Designing a minibinder against F-box and leucine rich repeat protein 13

The target, F-box and leucine rich repeat protein 13 from Archelosauria: MFVTVFQRFCQGAKDLEYCDVSYCFQLTNETVKALAFNCRQLTSLNIAGCHKMTDLCIQYLSGVCHYLHFLDISGCVHLTDKTLKYLWKGCTQLRILKMLYCKNITKQAVLKYSVKLEKQEYNDADPPSWLGYDSAGSVLTLNKKSRPGSEKAKSLSQNENKEAT

The starting minibinder, 85 residues long: GKEEREEIFKELEEEFDKLLEEPKKKRKKKKKKSKEQQKTLDELLKEYEKAKEELKKAILGGNFEKAAKPFLQVFRLIEAIFVNR

The predicted pose of the binder on its target:
Amino acid sequence: MFVTVFQRFCQGAKDLEYCDVSYCFQLTNETVKALAFNCRQLTSLNIAGCHKMTDLCIQYLSGVCHYLHFLDISGCVHLTDKTLKYLWKGCTQLRILKMLYCKNITKQAVLKYSVKLEKQEYNDADPPSWLGYDSAGSVLTLNKKSRPGSEKAKSLSQNENKEAT
Amino acid sequence: GKEEREEIFKELEEEFDKLLEEPKKKRKKKKKKSKEQQKTLDELLKEYEKAKEELKKAILGGNFEKAAKPFLQVFRLIEAIFVNR
Repeated sequence: MFVTVFQRFCQGAKDLEYCDVSYCFQLTNETVKALAFNCRQLTSLNIAGCHKMTDLCIQYLSGVCHYLHFLDISGCVHLTDKTLKYLWKGCTQLRILKMLYCKNITKQAVLKYSVKLEKQEYNDADPPSWLGYDSAGSVLTLNKKSRPGSEKAKSLSQNENKEAT
Repeated sequence: GKEEREEIFKELEEEFDKLLEEPKKKRKKKKKKSKEQQKTLDELLKEYEKAKEELKKAILGGNFEKAAKPFLQVFRLIEAIFVNR
């Protein structure tokens, strides 16, 4: 449902340069495909917490959005080292890359492909339970036995970092 | 042009209204709300209308960069309203 609505929105937003879709659990590779193919002027994209994304969405993105300067893929647990290879080949203007909780991206690949980035954030830790899904990308329906009172305070990447220009 | 932007907003508004008007009463076993919970729902509904209005202005004005945030905000508010009902 929302993929169709999002695609319609993208068709009207061809000049879009900044898009933040973090924590939208319904979004998929098809969402990123629609965004990339319609909004080729993107310079900043935040898909943090979009746990259904695979390397395919990065392949779409890197094949069309060549002006990308900032990308946040934190918590996209299905991304692998192929993602970094795609970005290195297709997003040659990329300056800032955030990859927190990307446990299927190796530190070796980060070191290899991050040499020309101005800033990168990386860890390969399991996503904390307060993100709402596990390291396999399965949505957690149970509460969080660890700390029941602070789920919102642990939101990944807040909005304050969007001033990348 | 403008006719396309009006069509886009009309389609978006129809989808949002359907989602909000048709609560998933399948999980509805709704409980009585406290006054604090009712205030929260009222505030969410107010924010929903504000976000929808901002989206309308941005789309009809052709500024889709300014439309992305209100679009996502409307979506998240619909889910929050549904959970709080």

The site lies at the target's N-terminal end. A helix displays hydrophobic Phe2, Val5, Phe6 and Phe9 alongside Arg8 and Gly12. Beyond it come a loop carrying Leu16, a short strand from Tyr18 to Asp20, and a loop carrying Val21 and Gln26. The binder's helix 1 meets target Val5 and Arg8, while its helix 3 spans the phenylalanines and both loops. All structures and binding changes here are computed, and none is measured.

1. Problem: Should I8L+E11K be considered a predicted gain-of-binding variant? Solution: Yes, it gains binding in the model. In the binder's helix 1, Ile8 only grazes target Arg8 and Gly12, whereas leucine rests against both. Lys11 replaces a salt bridge to target Arg8 with a nearby like charge, and binder Glu79 loses its hydrogen bond to target Gln26. Improved packing may outweigh these costs, since binder Leu72 and Arg76 also reach target Leu27 and Gln26. Both mutations are kept.

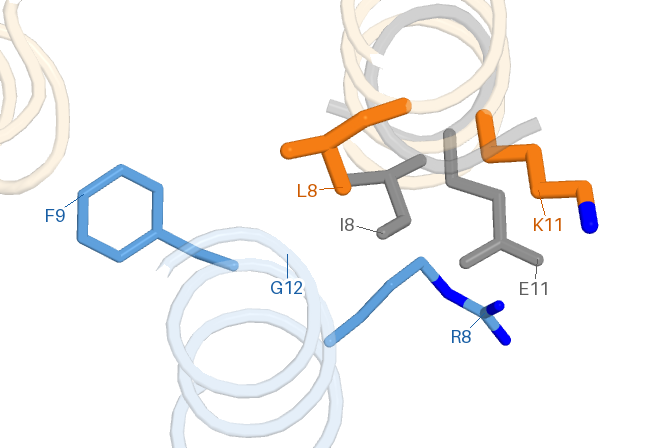
I8L+E11K near target Arg8, Phe9 and Gly12, with old side chains gray, new ones orange and target residues blue. Throughout, dashed lines are the polar contacts of just the one model drawn; the text follows the consensus of the predictions, so the two can differ.

2. Problem: What's the predicted binding verdict on E15Q+V83L? Solution: Unfavorable: weaker binding. In the best design so far, helix 1's Glu15 lies against target Val5, and helix 3's Val83 makes no lasting contact. The mutant cannot be placed reliably on the target, so there are no new contacts to explain the loss or assign it to either mutation. We keep neither.

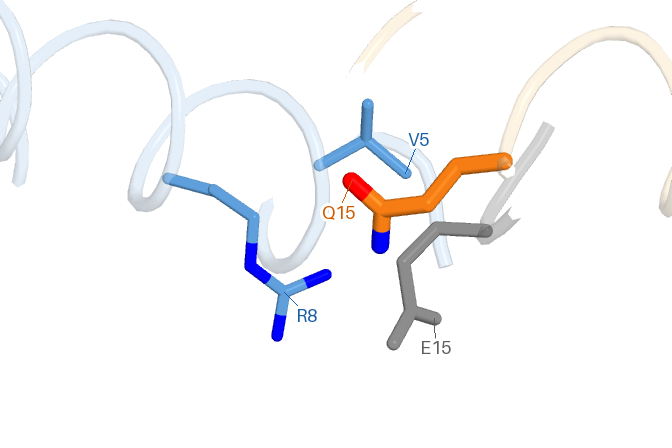
E15Q with target Val5 and Arg8.

3. Problem: What is expected to happen to binding if we go with F75L+R85Q? Solution: It improves greatly. Helix 3's Phe75 touches target Phe2 and Val5, while the smaller leucine keeps only Phe2. The binder shifts, and its Glu79 regains the hydrogen bond to target Gln26. Binder position 85, at the chain's end, has no stable contact before or after. Less bulk at 75 may let the helix settle better, though the mutations are not tested separately. Both are carried forward.

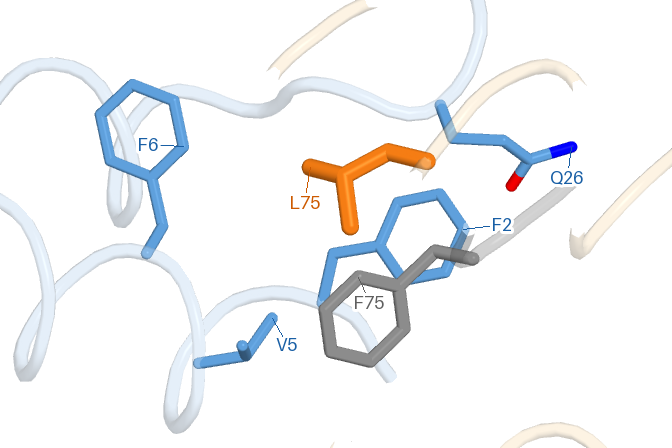
F75L with target Phe2, Val5, Phe6 and Gln26.

4. Problem: Does L19F count as a predicted gain-of-binding variant? Solution: No, it loses a great deal of binding. Helix 1's Leu19 nestles against target Met1 and Phe2, but phenylalanine merely brushes Met1. The binder moves, gaining a salt bridge from its Lys69 to target Asp20 while its Phe16 leaves target Val5. In this design, the ring seems to be accommodated at the expense of hydrophobic packing. Leu19 stays.

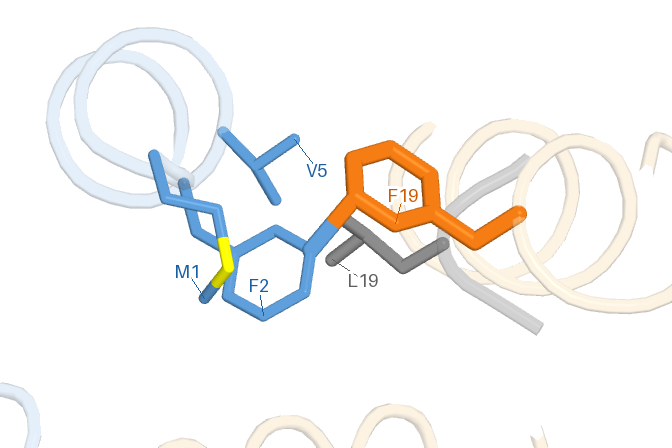
L19F with target Met1, Phe2 and Val5.

5. Problem: What's the computed binding verdict on L12R+R76A? Solution: Unfavorable: weaker binding. Helix 1's Leu12 sits against target Arg8 and Phe9; arginine gives up that packing and brings a positive charge near Arg8. In helix 3, Arg76 only skims target Ser22 to Cys24, and alanine contacts target Gln26 as the binder shifts. Binder Leu8 and Lys11 also come away from target Arg8. Repulsion is a plausible cause, though either mutation could contribute. Both are dropped.

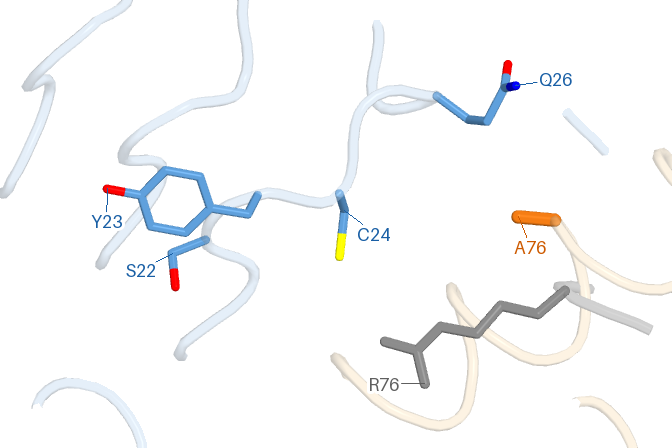
R76A with target Ser22, Tyr23, Cys24 and Gln26.

6. Problem: What does the model say happens to binding with A68I? Solution: It improves greatly. Ala68, in the binder's helix 3, scarcely reaches target Phe9. Isoleucine fits against target Phe9, Leu16 and Cys19, and binder Glu65 gains a hydrogen bond to the backbone of target Tyr18. The larger, branched side chain apparently fills a hydrophobic hollow between the target's helix and strand. This mutant becomes the best design so far.

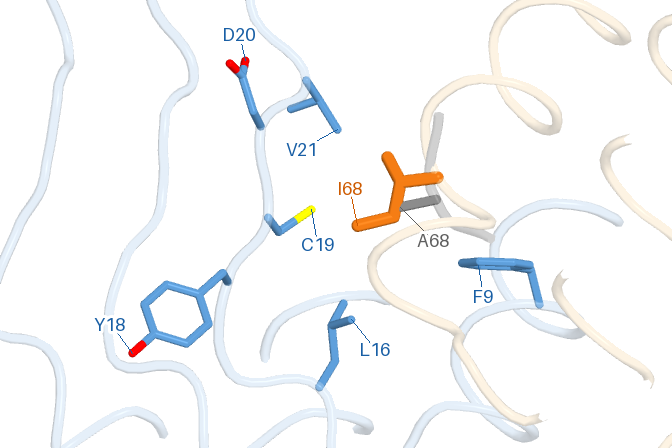
A68I with target Phe9, Leu16, Tyr18, Cys19 and Val21.

7. Problem: Should I68G be considered a predicted gain-of-binding variant? Solution: No, it loses binding heavily. Glycine has no side chain to replace isoleucine's contacts with target Phe9, Leu16 and Cys19, leaving only a faint touch on Phe9. Binder Glu65 also slips off target Leu16. Glycine can destabilize a helix, but alanine's poorer showing than isoleucine suggests that filling the space matters in itself. Ile68 stays.

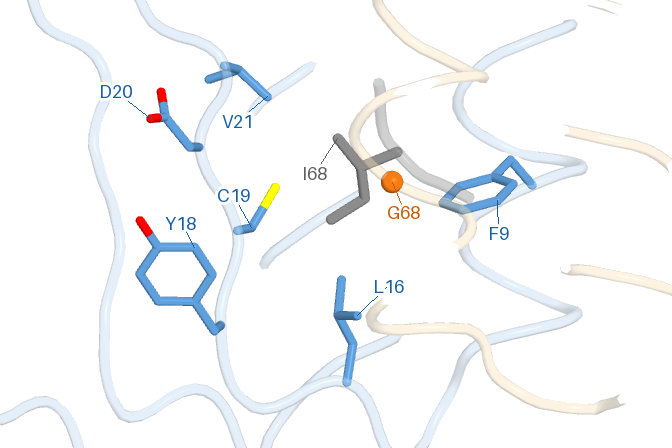
I68G with target Phe9, Leu16, Tyr18, Cys19 and Val21.

8. Problem: What's the predicted binding verdict on F82M? Solution: Indifferent: no real change. Position 82 lies near the end of the binder's helix 3, where neither phenylalanine nor methionine holds a contact with the target. Exchanging hydrophobic side chains here presumably leaves the interface undisturbed. We retain Phe82.

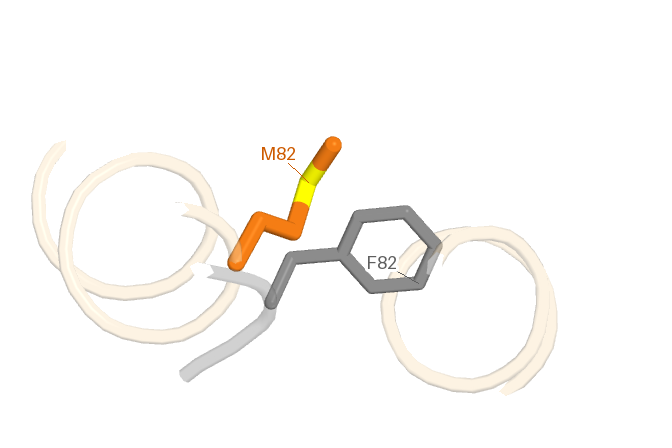
F82M, with no target residue near enough to be drawn.

9. Problem: What happens to modelled binding if we go with E15Q+K57Q? Solution: Nothing really; it's roughly unchanged. Binder Glu15 now touches target Val5 and forms a salt bridge with target Arg8. Glutamine keeps the Val5 contact, leans on Arg8 and hydrogen-bonds to it, which seems an adequate substitute. Position 57, in helix 2, stays off the target. The loss in mutant 2 may therefore reflect V83L or that earlier background. Neither mutation is adopted.

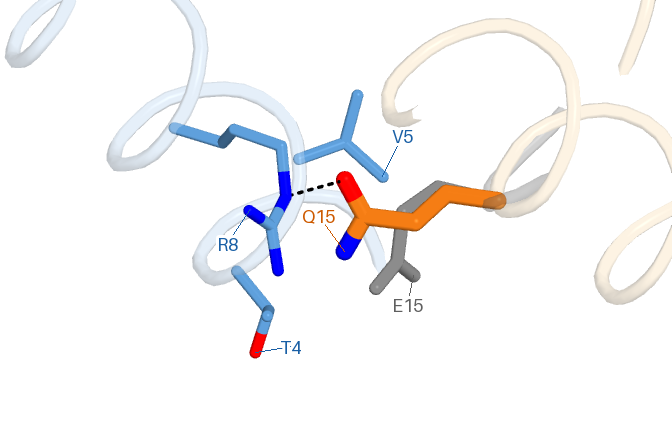
E15Q with target Thr4, Val5 and Arg8.

10. Problem: Is E15Q+F16L expected to be a gain-of-binding variant? Solution: No, binding is neutral. Binder Gln15 again trades the salt bridge to target Arg8 for a hydrogen bond. Next to it, leucine covers target Val5 as Phe16 does, while binder Leu12 moves from target Phe9 to Val5. Position 16 appears to manage without an aromatic ring. The best design so far stands.

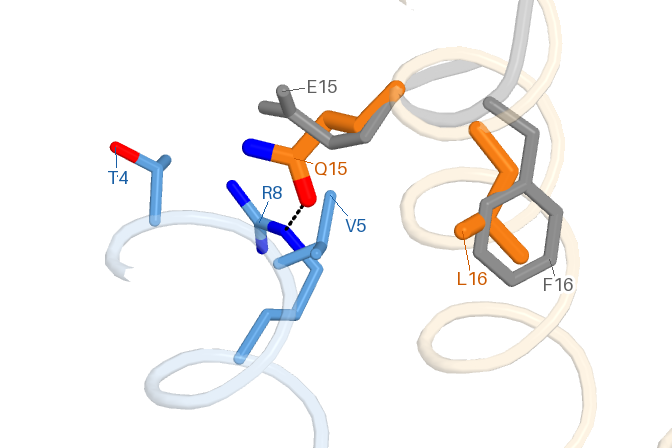
E15Q+F16L with target Thr4, Val5 and Arg8.

11. Problem: What's the modelled binding verdict on F71L+L75I? Solution: Indifferent: no real change. Helix 3's Phe71 spans target Val5, Phe6 and Phe9, and leucine holds the phenylalanines but lets go of Val5. Ile75 keeps leucine's contact with target Phe2 and adds Phe6 and Gln26. Binder Leu12 and Ile59 pick up target Val5 and Phe9, respectively, so neighbors may make up for the missing ring. We keep neither mutation.

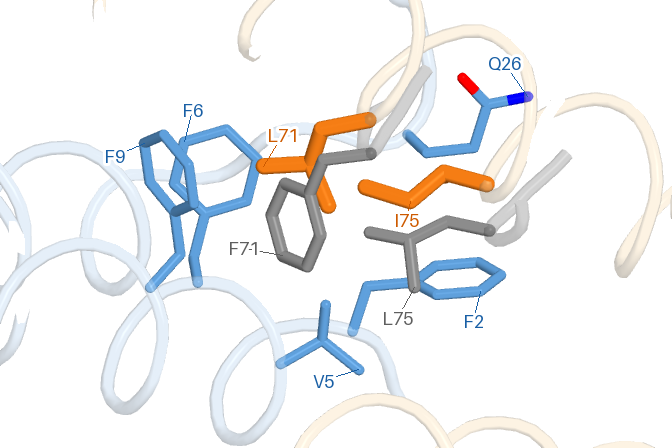
F71L+L75I with target Phe2, Val5, Phe6, Phe9 and Gln26.

12. Problem: What is predicted to happen to binding with L12P+F71I? Solution: Binding gets much weaker. Binder Leu12 and Phe71 both press on target Phe9, from helices 1 and 3, and with both replaced no trustworthy arrangement emerges. Proline lacks the backbone hydrogen that a helix needs and could disrupt helix 1, while isoleucine may fit poorly at 71. We cannot separate these possibilities, and the pair is discarded.

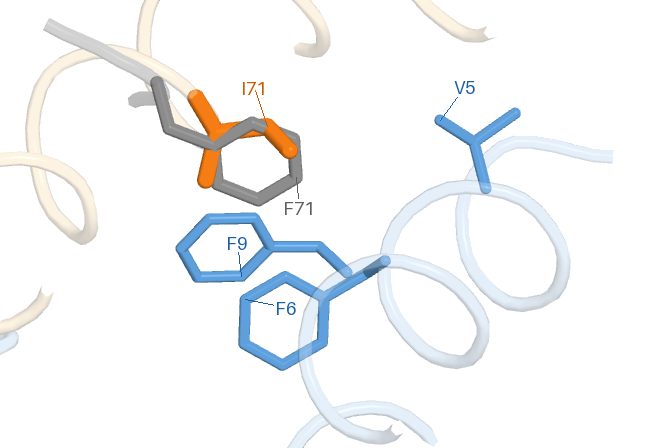
F71I with target Val5, Phe6 and Phe9.

13. Problem: Should L8K be considered a gain-of-binding variant in the model? Solution: No, it loses binding. Binder Leu8 lies along target Arg8, whereas lysine leaves it to touch target Gly12 and hydrogen-bond to its backbone. Binder Glu65 also loses its hydrogen bonds to the backbone of target Glu17 and Tyr18. The new bond apparently cannot repay these losses, and a positive side chain may be a poor neighbor for arginine. Leu8 stays.

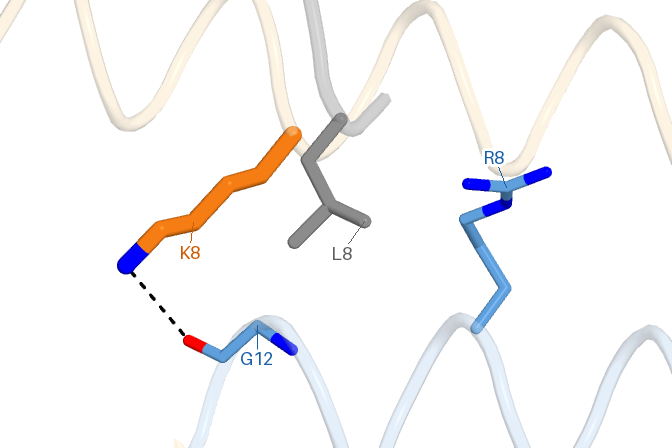
L8K with target Arg8 and Gly12.

14. Problem: What's the predicted binding verdict on E65A+A67Y? Solution: Unfavorable: much weaker binding. Helix 3's Glu65 rests on target Leu16 and Tyr18 and hydrogen-bonds to the backbone of Glu17 and Tyr18. Alanine cannot make these bonds and hardly reaches the surface. Tyr67 touches target Phe9 as Ala67 does, but binder Phe64 moves off target Phe9 and Gly12, and Ile68 loses target Leu16. Lost anchoring and crowding by tyrosine could both contribute. Neither mutation is kept.

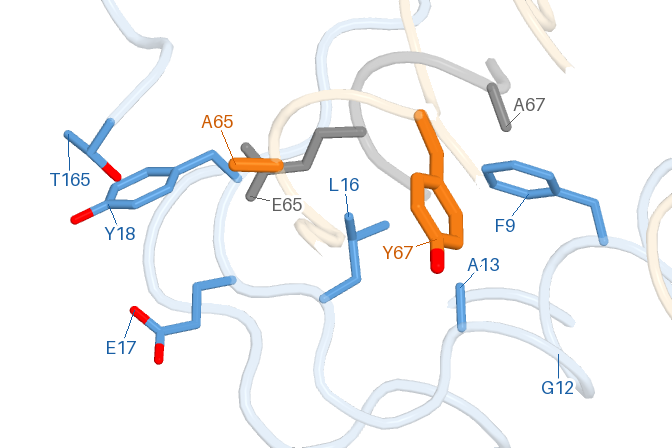
E65A+A67Y with target Phe9, Gly12, Ala13, Leu16, Glu17 and Tyr18.

15. Problem: What happens to computed binding if we go with F64W+E65N? Solution: Binding gets weaker. In helix 3, tryptophan covers target Phe9, Gly12 and Ala13 just as Phe64 does. The shorter Asn65 keeps its packing and backbone hydrogen bond with target Tyr18 but loses Leu16 and Glu17, and binder Ile68 again parts from target Leu16. Glutamate's reach may matter, though tryptophan's bulk could also be responsible. Both mutations are dropped.

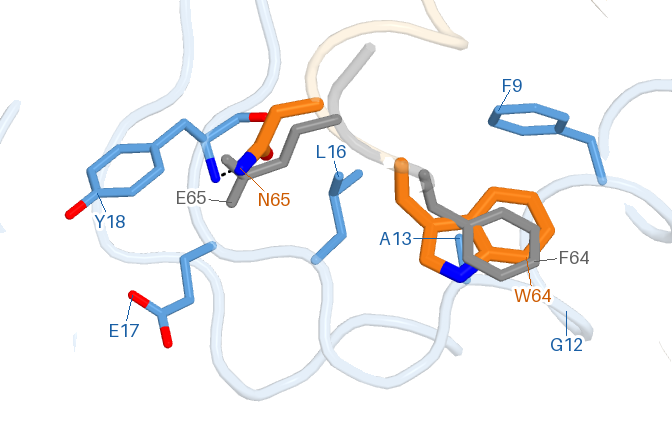
F64W+E65N with target Phe9, Gly12, Ala13, Leu16, Glu17 and Tyr18.

16. Problem: Does L12A qualify as a predicted gain-of-binding variant? Solution: No, binding is neutral. Binder Leu12 contacts target Arg8 and Phe9, whereas alanine contacts target Val5 in a shifted arrangement. Binder Leu8 reaches target Val5 and Phe9, and binder Glu4 takes over from Glu15 in the salt bridge to target Arg8. Helix 1 seems able to compensate for a small side chain here, which hints that lost bulk alone does not explain mutants 5 and 12. Leu12 is retained.

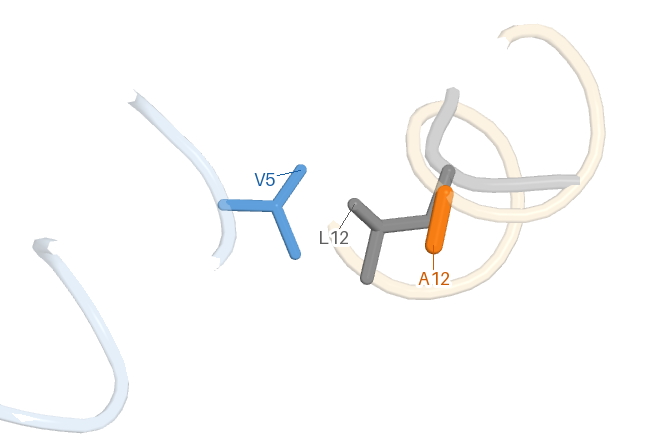
L12A with target Val5, the old binder laid onto the new pose.

17. Problem: What's the predicted binding verdict on L19F in the best design so far? Solution: Indifferent: no real change. Binder Leu19 touches target Phe2, and phenylalanine keeps that contact while adding Met1. Binder Glu65 loses its bond to the backbone of target Glu17. The same mutation is costly in mutant 4, whose background differs only in having alanine at 68, so Ile68 may hold the binder in place well enough to tolerate the ring. Leu19 stays.

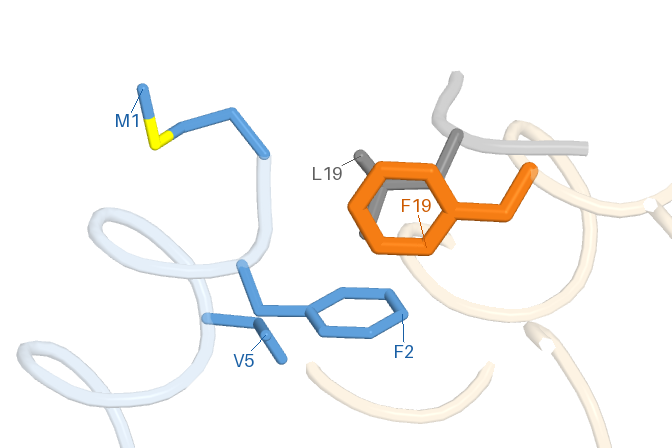
L19F with target Met1, Phe2 and Val5.

The best design overall is mutant 6, which carries I8L+E11K+A68I+F75L+R85Q. It is predicted to bind far better than the start, with a confidently modelled interface.

Its sequence: GKEEREELFKKLEEEFDKLLEEPKKKRKKKKKKSKEQQKTLDELLKEYEKAKEELKKAILGGNFEKAIKPFLQVLRLIEAIFVNQ

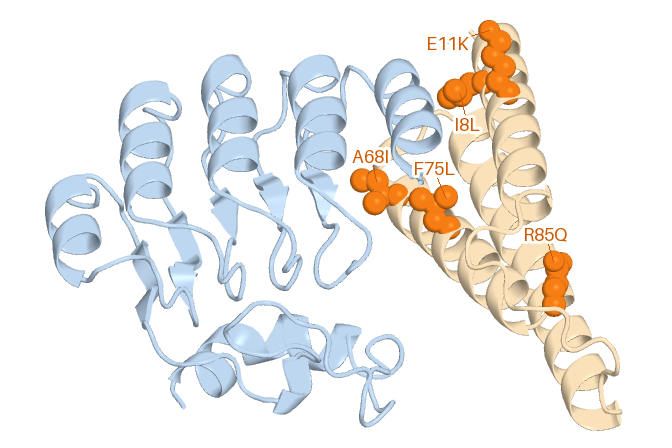
The final complex, with the target pale blue, the binder pale orange and side chains that differ from the start as orange spheres.

What does this target want from a binder? The predictions favor hydrophobic cover for its exposed phenylalanines, supplied mainly by helix 3. The clearest preference is at binder position 68, where isoleucine reaches target Phe9, Leu16 and Cys19, and alanine and glycine fall far short. Around it, the favored binder has Phe64, a small Ala67, Phe71 and Leu72, with leucine at 75 against target Phe2. Leu71 with Ile75 serves about equally well. At the edges, binder Glu65 bonds to the backbone of target Glu17 and Tyr18, and Glu79 to target Gln26, though the evidence for keeping Glu65 comes from paired mutations.

On helix 1, the predictions favor leucine at 8, hydrophobic side chains at 12, 16 and 19, and glutamate or glutamine at 15 to meet target Arg8. They argue against lysine at 8 and, less directly, against arginine or proline at 12, shorter side chains at 65 and added bulk at 64 or 67. Positive charge near target Arg8 needs judging position by position, since the best design carries Lys11, and phenylalanine at 19 is tolerated only with Ile68 in place.